# Reading an Interface Edit by Edit: A Nanobody on a Helix-Turn-Helix Protein

The target is a helix-turn-helix, DNA-binding domain protein from a viral metagenome. The starting nanobody covers a mostly helical surface. At its center is target Arg39, with Ala35 and Glu36 to one side, Arg40 and Ile43 to the other, and Asp73 and Ile74 at the edge. This surface mixes positive charge, negative charge and grease, so each binder position faces its own chemical demand.

The structures and binding effects described here are all computed; none has been measured. Each round applies its edit to the current lead, the best design so far. Residues are numbered sequentially along each chain, not by an antibody scheme.

Target sequence: MSRVKPQSRSQVRAQGEQKMNTIATIIKNSTLSLAEISRRLIIAGHKADASYVGRIARGEVMPSVELGMDIADILGVDPRLIEWRPEEVSK

Starting nanobody: QVQLVESGGGLVQSGDSLRLSCTASGRTSSIRLMGWYRQAPGKRRELVADITNDGRTFYADSVKGRFTISRDNTKDTVYLQMNSLKPEDTAVYYCNALGPRPSEEYWGKGTQVTVSS

Backbone model:
Amino acid sequence: MSRVKPQSRSQVRAQGEQKMNTIATIIKNSTLSLAEISRRLIIAGHKADASYVGRIARGEVMPSVELGMDIADILGVDPRLIEWRPEEVSK
Amino acid sequence: QVQLVESGGGLVQSGDSLRLSCTASGRTSSIRLMGWYRQAPGKRRELVADITNDGRTFYADSVKGRFTISRDNTKDTVYLQMNSLKPEDTAVYYCNALGPRPSEEYWGKGTQVTVSS
Repeated sequence: MSRVKPQSRSQVRAQGEQKMNTIATIIKNSTLSLAEISRRLIIAGHKADASYVGRIARGEVMPSVELGMDIADILGVDPRLIEWRPEEVSK
Repeated sequence: QVQLVESGGGLVQSGDSLRLSCTASGRTSSIRLMGWYRQAPGKRRELVADITNDGRTFYADSVKGRFTISRDNTKDTVYLQMNSLKPEDTAVYYCNALGPRPSEEYWGKGTQVTVSS
């Protein structure tokens, strides 16, 4: 007899907040390639080649606050609406 | 405001070389990176090569070893030396420049490069 309450999607996912998207989804929907994002980060003073940006996009690396703010600016999104972690497995 | 003017495009044979130039004018001191994109018919525009003010370069895998980006002493003009040209290099080539803000971007009108087999 399994009655799941509240599920993993309880108050966290169901609270009707502004549309948060994973960084993976935001980059996938962008017109910019990983290389293009990297070049813009490099001229802003970061050491962020395309491979490193790819790791951030996949949630393998958490960017610093400064790097994350510049990524958000490049992508034209509010940094507070970016989910940097990969999508959690729901139950 | 920055204006970019390309030159040097044309029709060449497979295996030939071609040199593109792009000259920036206006507030050129704000430019941090200049480079080249290309767009072939039916394809998305792609980054080919670029160079930062301090000389760091990038090349797309498809052009490494064949193309060389460089710039003059004023950093207002960039060159793309294209060697061993192939029919798949046929595209409109666009000069691109980026300013200090990541969203600040400028484009040239493009120059056609056509490589016949």

## 1. Asp50Asn

Entry for Asp50Asn, in CDR2: relative to the starting design, predicted binding deteriorates greatly, so the start remains the current lead. Asp50 lies against target Arg39 and forms a salt bridge with it. With Asn50, the model no longer settles on a trustworthy placement. A likely reason is charge: Asn is close to Asp in size but neutral, so it cannot form that salt bridge.

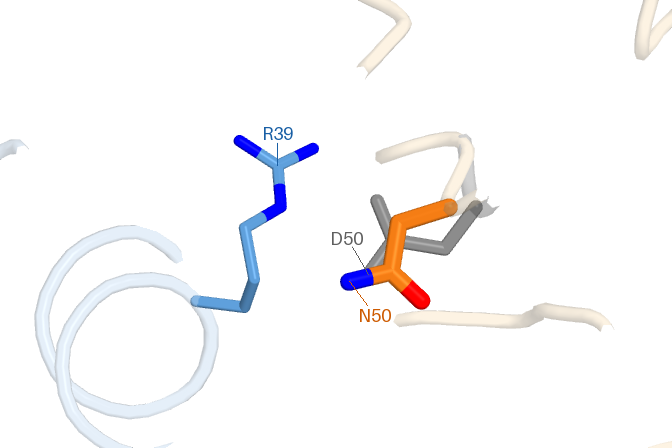
Asp50Asn laid onto the earlier pose, with the old side chain in gray, the new one in orange and target Arg39 in blue. In every panel, a dashed line is a polar contact in that particular model; only those that persist from model to model count as bonds in the text.

## 2. Leu33Val

Leu33Val, in CDR1, has a predicted effect that is unfavorable for binding, and the edit is dropped. In the current lead, Leu33 rests on target Ile43, one greasy side chain against another. Val33 is greasy too, but the modelled complex becomes unreliable. Val is smaller than Leu, so it may fill this spot less well.

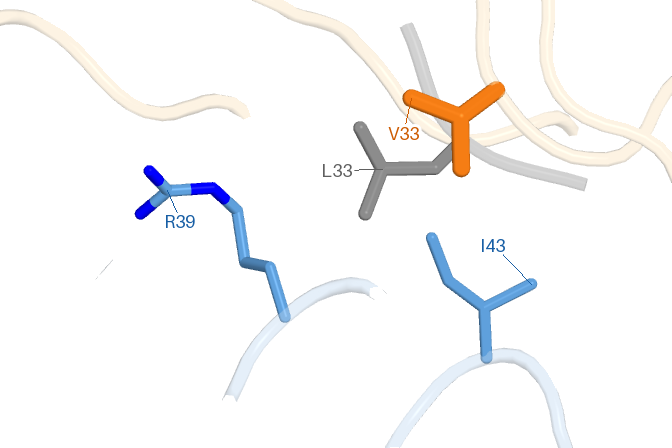
Leu33Val beside target Arg39 and Ile43.

## 3. Leu98Trp

The Leu98Trp variant, in CDR3, is predicted to lose a great deal of affinity for the target, and the lead stands. Leu98 touches target Arg40 and Ile43. With Trp98 in its place, no dependable arrangement of the two proteins emerges. The much bulkier ring system probably does not fit the space that Leu occupies.

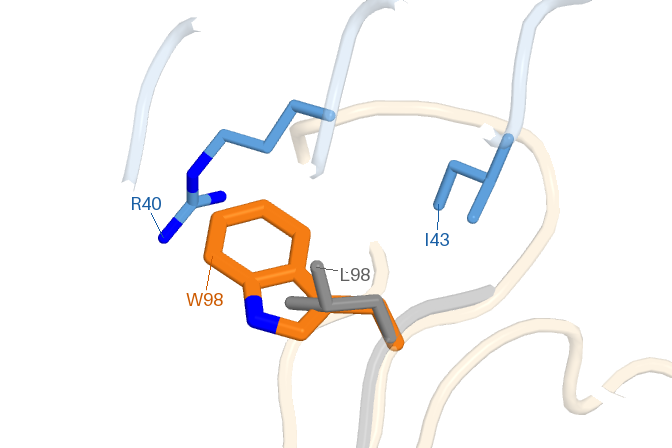
Leu98Trp laid onto the earlier pose, with target Arg40 and Ile43.

## 4. Leu33Phe

As a result of Leu33Phe, much of the predicted affinity toward the target is lost, and Leu33 stays. This round returns to the CDR1 residue that sits on target Ile43, now with a larger side chain. The model again fails to place the binder with confidence. Since smaller Val also does worse, the position seems sensitive to size in both directions.

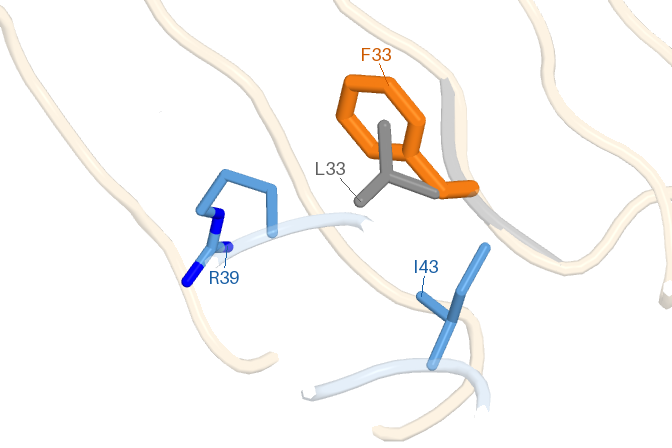
Leu33Phe laid onto the earlier pose, with target Arg39 and Ile43.

## 5. Thr52Ile

Entry for Thr52Ile, in CDR2: relative to the current lead, predicted binding improves. The edit is carried forward. Thr52 makes only slight contact with target Arg39 and Ile43, whereas Ile52 presses firmly against both. The larger, greasier side chain plausibly suits Ile43 better. The gain comes despite a loss nearby, as the backbone of binder Arg56 gives up its hydrogen bond to Arg39.

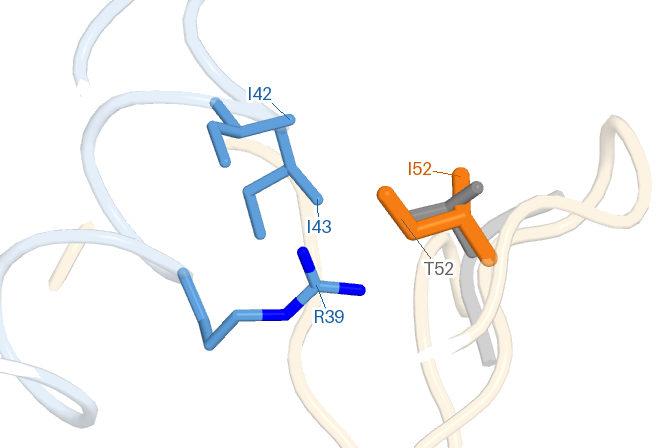
Thr52Ile beside target Arg39, Ile42 and Ile43.

## 6. Phe58Tyr

Phe58Tyr, also in CDR2, has a predicted effect that is favorable for binding, and it joins Thr52Ile in the current lead. Phe58 lies against target Ala35 and Arg39, and Tyr58 does the same. The edit keeps the aromatic ring and adds a polar hydroxyl, but the listed contacts do not show why that helps.

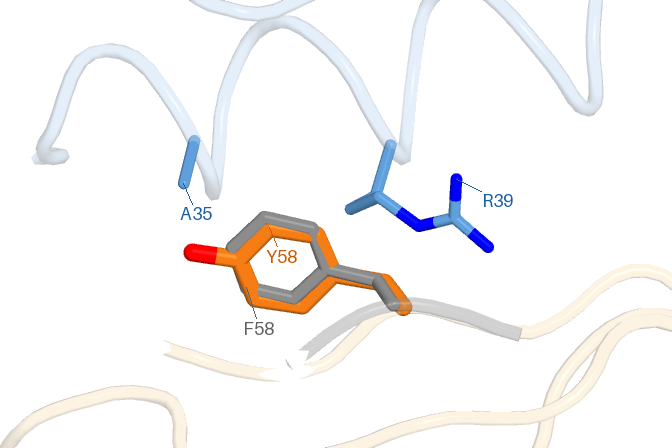
Phe58Tyr beside target Ala35 and Arg39.

## 7. Arg32Lys

The Arg32Lys variant, in CDR1, is predicted to keep roughly the affinity of the current lead, so Arg32 is retained. Arg32 rests on target Ile43, and Lys32 holds the same contact. Both side chains are long and positively charged, which probably makes this a gentle swap.

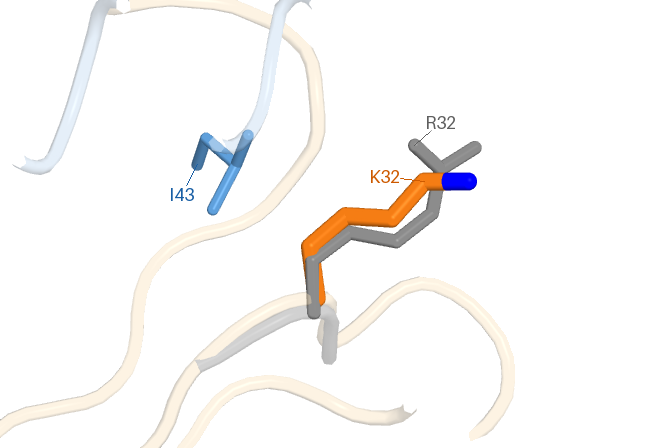
Arg32Lys beside target Ile43.

## 8. Ile52Tyr

As a result of Ile52Tyr, predicted affinity toward the target falls sharply, and Ile52 stays. Ile52, gained in round 5, presses on target Arg39 and Ile43. Tyr52 leaves the model without a credible pose. More bulk is evidently not always better here: a large aromatic ring may exceed the room that Ile fills.

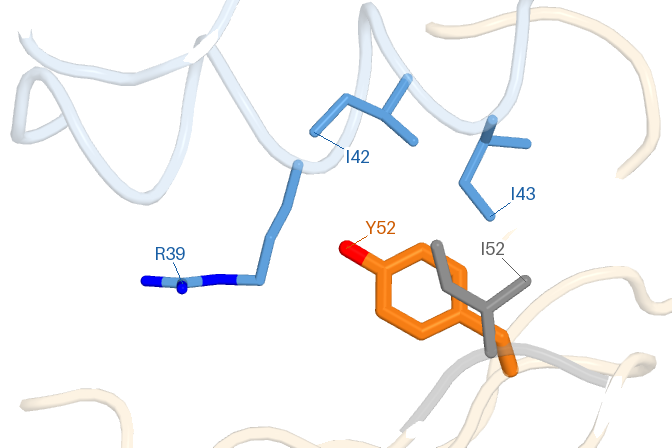
Ile52Tyr beside target Arg39, Ile42 and Ile43.

## 9. Tyr58Trp

Entry for Tyr58Trp: relative to the current lead, predicted binding persists nearly unchanged, and Tyr58 is kept. Tyr58 contacts target Ala35 and Arg39, and Trp58 contacts the same pair. Both side chains are aromatic, which may be why this CDR2 position accepts the larger ring.

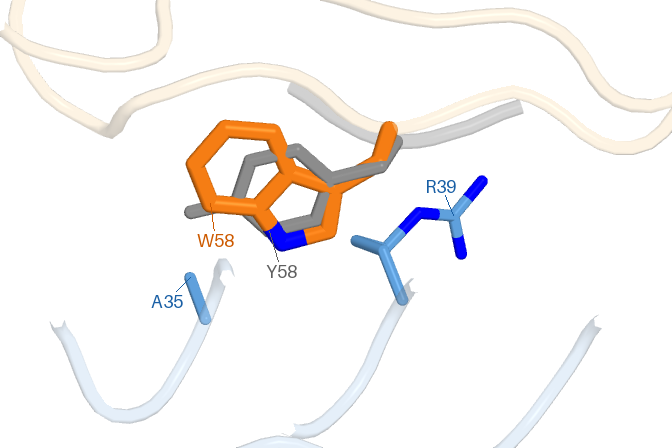
Tyr58Trp beside target Ala35 and Arg39.

## 10. Tyr58Gln

Tyr58Gln has a predicted effect that is unfavorable for binding, so Tyr58 remains. Gln58 still touches target Arg39 but loses Ala35. Elsewhere, binder Leu47 comes away from target Glu36, while binder Leu33 gains a contact with Arg39. Gln is polar and has no ring, so it probably makes a poorer partner for this patch than Phe, Tyr or Trp.

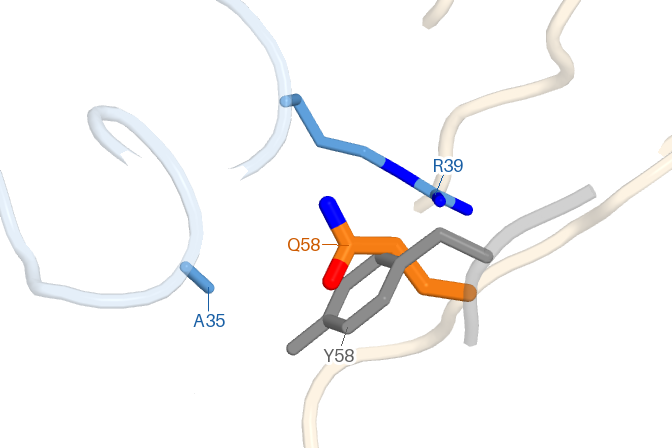
Tyr58Gln beside target Ala35 and Arg39.

## 11. Asp50Glu

The Asp50Glu variant is predicted to lose affinity for the target by a wide margin, and Asp50 stays. Asp50 pairs with target Arg39 through a salt bridge. Glu50 carries the same negative charge on a longer side chain, yet the model finds no convincing pose. Together with Asp50Asn, this suggests that charge is necessary here but not sufficient, and that length matters too.

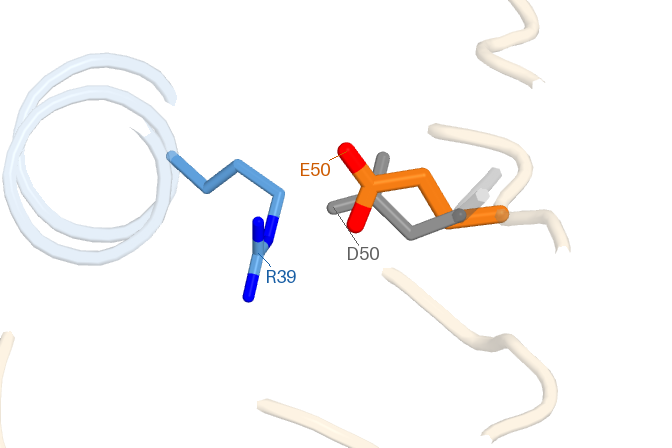
Asp50Glu beside target Arg39.

## 12. Arg56Gly/Gly99Ala

As a result of Arg56Gly/Gly99Ala, one edit in CDR2 and one in CDR3, predicted affinity toward the target is gained. Both edits enter the current lead. Neither residue touches much before or after: position 56 grazes target Arg39, losing a light contact with Ile42, and position 99 grazes Ile43. The larger shifts are in their surroundings. Binder Pro100 now sits on target Ile43 and Ala44, and Leu33 reaches Arg39, while Pro102 leaves Asp73 and Ile74. The edits arrive together, so the gain cannot be assigned to either one.

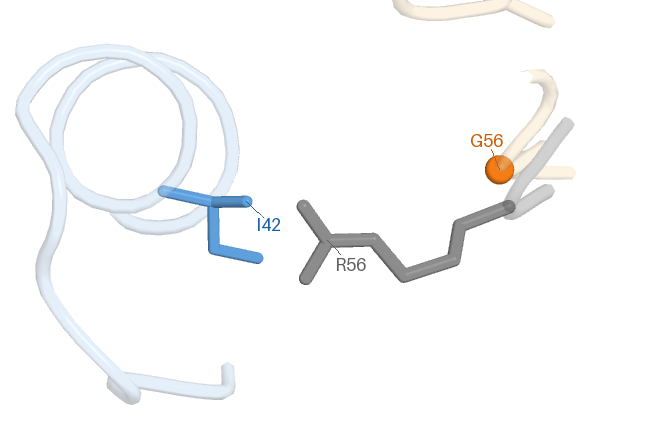
Arg56Gly, one of this round's two edits, beside target Ile42.

## 13. Ile52Thr/Pro102Gly

Entry for Ile52Thr/Pro102Gly: relative to the current lead, predicted binding deteriorates, and both edits are set aside. Ile52 is lodged against target Ile42 and Ile43, while Thr52 only brushes Arg39 and Ile43. Pro102 has a faint contact with Asp73, and Gly102 has no lasting one. Binder Pro100 also loses Ile43 and Ala44, and Arg101 loses its salt bridge with Glu66. The weaker grip of Thr52 fits what round 5 shows, but the pair leaves each edit's share unknown.

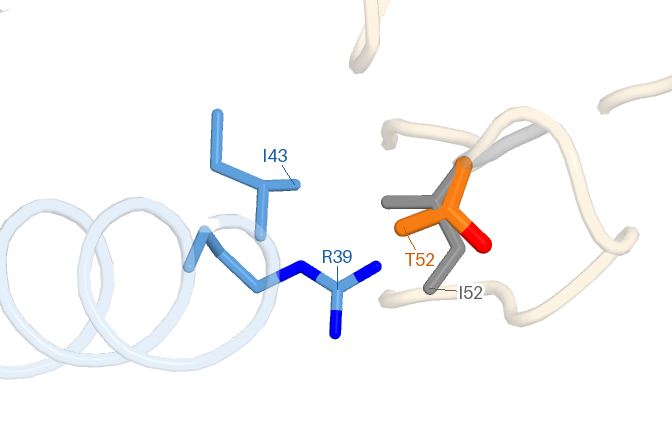
Ile52Thr, with the old binder laid onto the new pose, beside target Arg39 and Ile43.

## 14. Leu33Tyr/Arg101Leu

Leu33Tyr/Arg101Leu has a predicted effect that is strongly unfavorable for binding, so the lead is unchanged. Leu33 touches target Arg39 and Ile43. In CDR3, the Arg101 side chain hydrogen-bonds to the backbone of Ala44 and forms salt bridges with Glu66 and Asp70. With both replaced, the model offers no reliable pose. Leu101 has no charge to offer those acids, which may contribute, but the two edits are not separated.

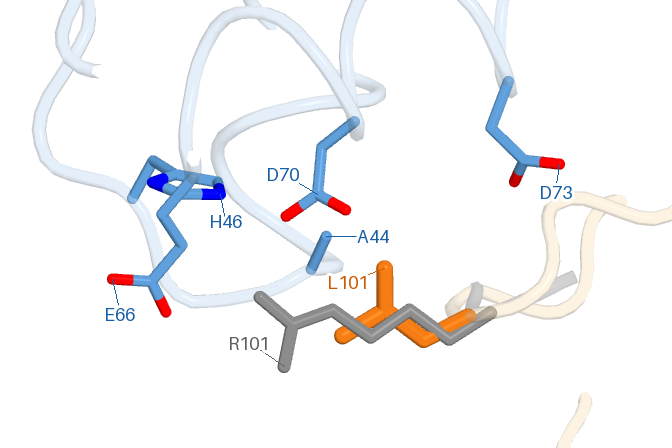
Arg101Leu, one of this round's two edits, beside target Ala44, His46, Glu66, Asp70 and Asp73.

## 15. Arg32Phe

The Arg32Phe variant is predicted to lose affinity for the target, and the drop is large. Arg32 stays. It rests on target Ile43, yet greasy Phe32 leaves the complex without a confident placement. Because Lys does about as well as Arg, positive charge may matter here, although the contacts show no charged partner for it.

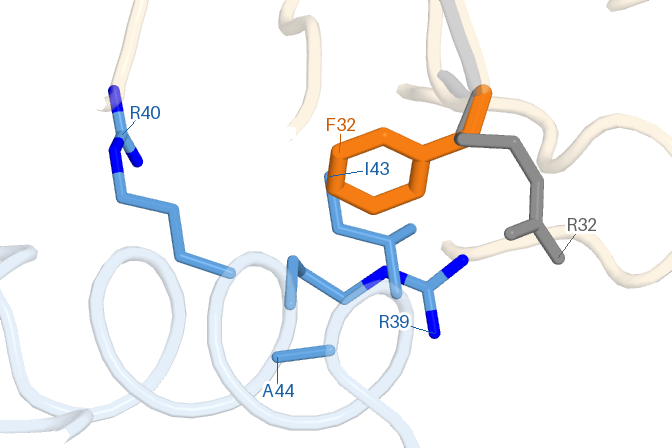
Arg32Phe laid onto the earlier pose, with target Arg39, Arg40, Ile43 and Ala44.

## 16. Thr57Tyr

As a result of Thr57Tyr, in CDR2, predicted affinity toward the target is neither clearly gained nor lost, and Thr57 is kept. Thr57 only skims target Arg39, and so does Tyr57. The much larger side chain adds no substantial contact, which is consistent with the flat outcome.

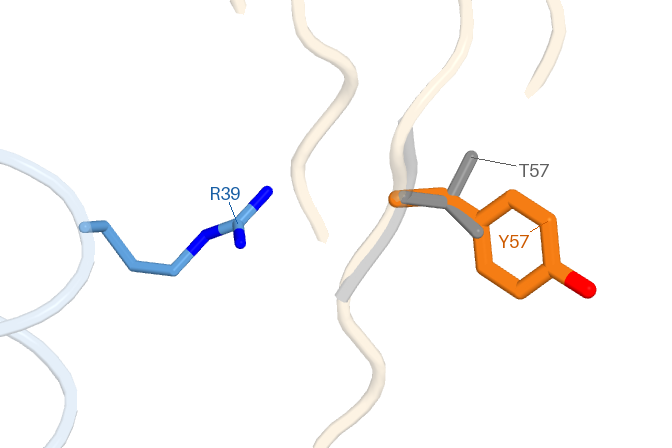
Thr57Tyr beside target Arg39.

## 17. Leu33Gly/Asp50Asn

Entry for Leu33Gly/Asp50Asn: relative to the current lead, predicted binding deteriorates severely, and neither edit is kept. Leu33 touches target Arg39 and Ile43, and Asp50 holds its salt bridge with Arg39. The double variant has no dependable pose. Asp50Asn alone was already very harmful in the starting design, so it may account for much of this loss; what Leu33Gly adds is unknown.

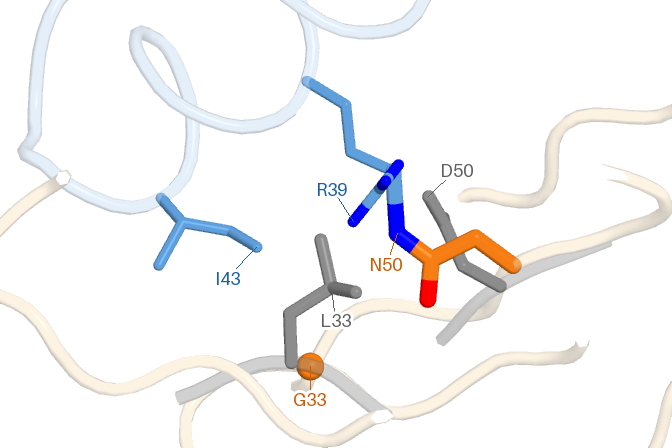
Leu33Gly/Asp50Asn beside target Arg39 and Ile43.

## 18. Gly56Arg/Tyr58Val

Gly56Arg/Tyr58Val has a predicted effect that is unfavorable for binding, and the lead is retained. Arg56 makes only light contact with target Arg39 and Ile42. Val58 keeps Arg39 but loses Ala35, as Gln58 did. Binder Tyr37 and Leu47 come away from Glu36, and Asp50 loses its close packing on Arg39, while Arg101 gains contact with Ala44. Val lacks an aromatic ring, a plausible handicap, but the round does not isolate it.

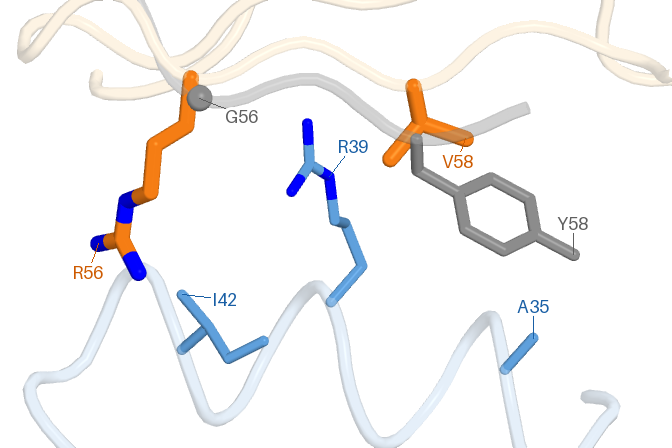
Gly56Arg/Tyr58Val beside target Ala35, Arg39 and Ile42.

## The Best Design

The overall best is the lead from round 12: the starting nanobody with Thr52Ile, Phe58Tyr, Arg56Gly and Gly99Ala. Its predicted binding is far better than the start's, and its interface is modelled with confidence.

Final nanobody: QVQLVESGGGLVQSGDSLRLSCTASGRTSSIRLMGWYRQAPGKRRELVADIINDGGTYYADSVKGRFTISRDNTKDTVYLQMNSLKPEDTAVYYCNALAPRPSEEYWGKGTQVTVSS

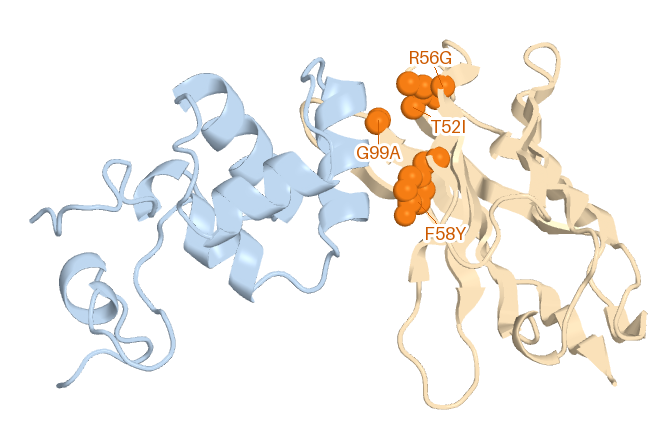
The whole final complex, with the target in pale blue, the binder in pale orange and the side chains that differ from the start as orange spheres.

## What This Target Wants from a Binder

The predictions favor a binder built around target Arg39. Position 50 wants Asp: both neutral Asn and longer Glu are predicted to be very harmful. Position 58 favors an aromatic side chain, with Tyr ahead of Phe and level with Trp. Gln does worse, and so does Val, though Val was tested only alongside Gly56Arg.

Around target Ile43, the predictions favor fitted grease over sheer bulk. Position 33 prefers Leu to Val or Phe, and position 98 prefers Leu to Trp. Position 52 favors Ile over Thr and tolerates Tyr poorly. Position 32 accepts Arg or Lys but not Phe.

Arg101 matches the acidic Glu66 and Asp70, and Glu105 matches Arg40. These charge pairs look worth keeping, but Arg101 was changed only alongside Leu33, and Glu105 was never changed. Gly56 with Ala99 is favored as a pair, not as two proven gains. Position 57 seems permissive. Above all, avoid removing the charge at position 50 or forcing large rings into positions 33, 52 and 98.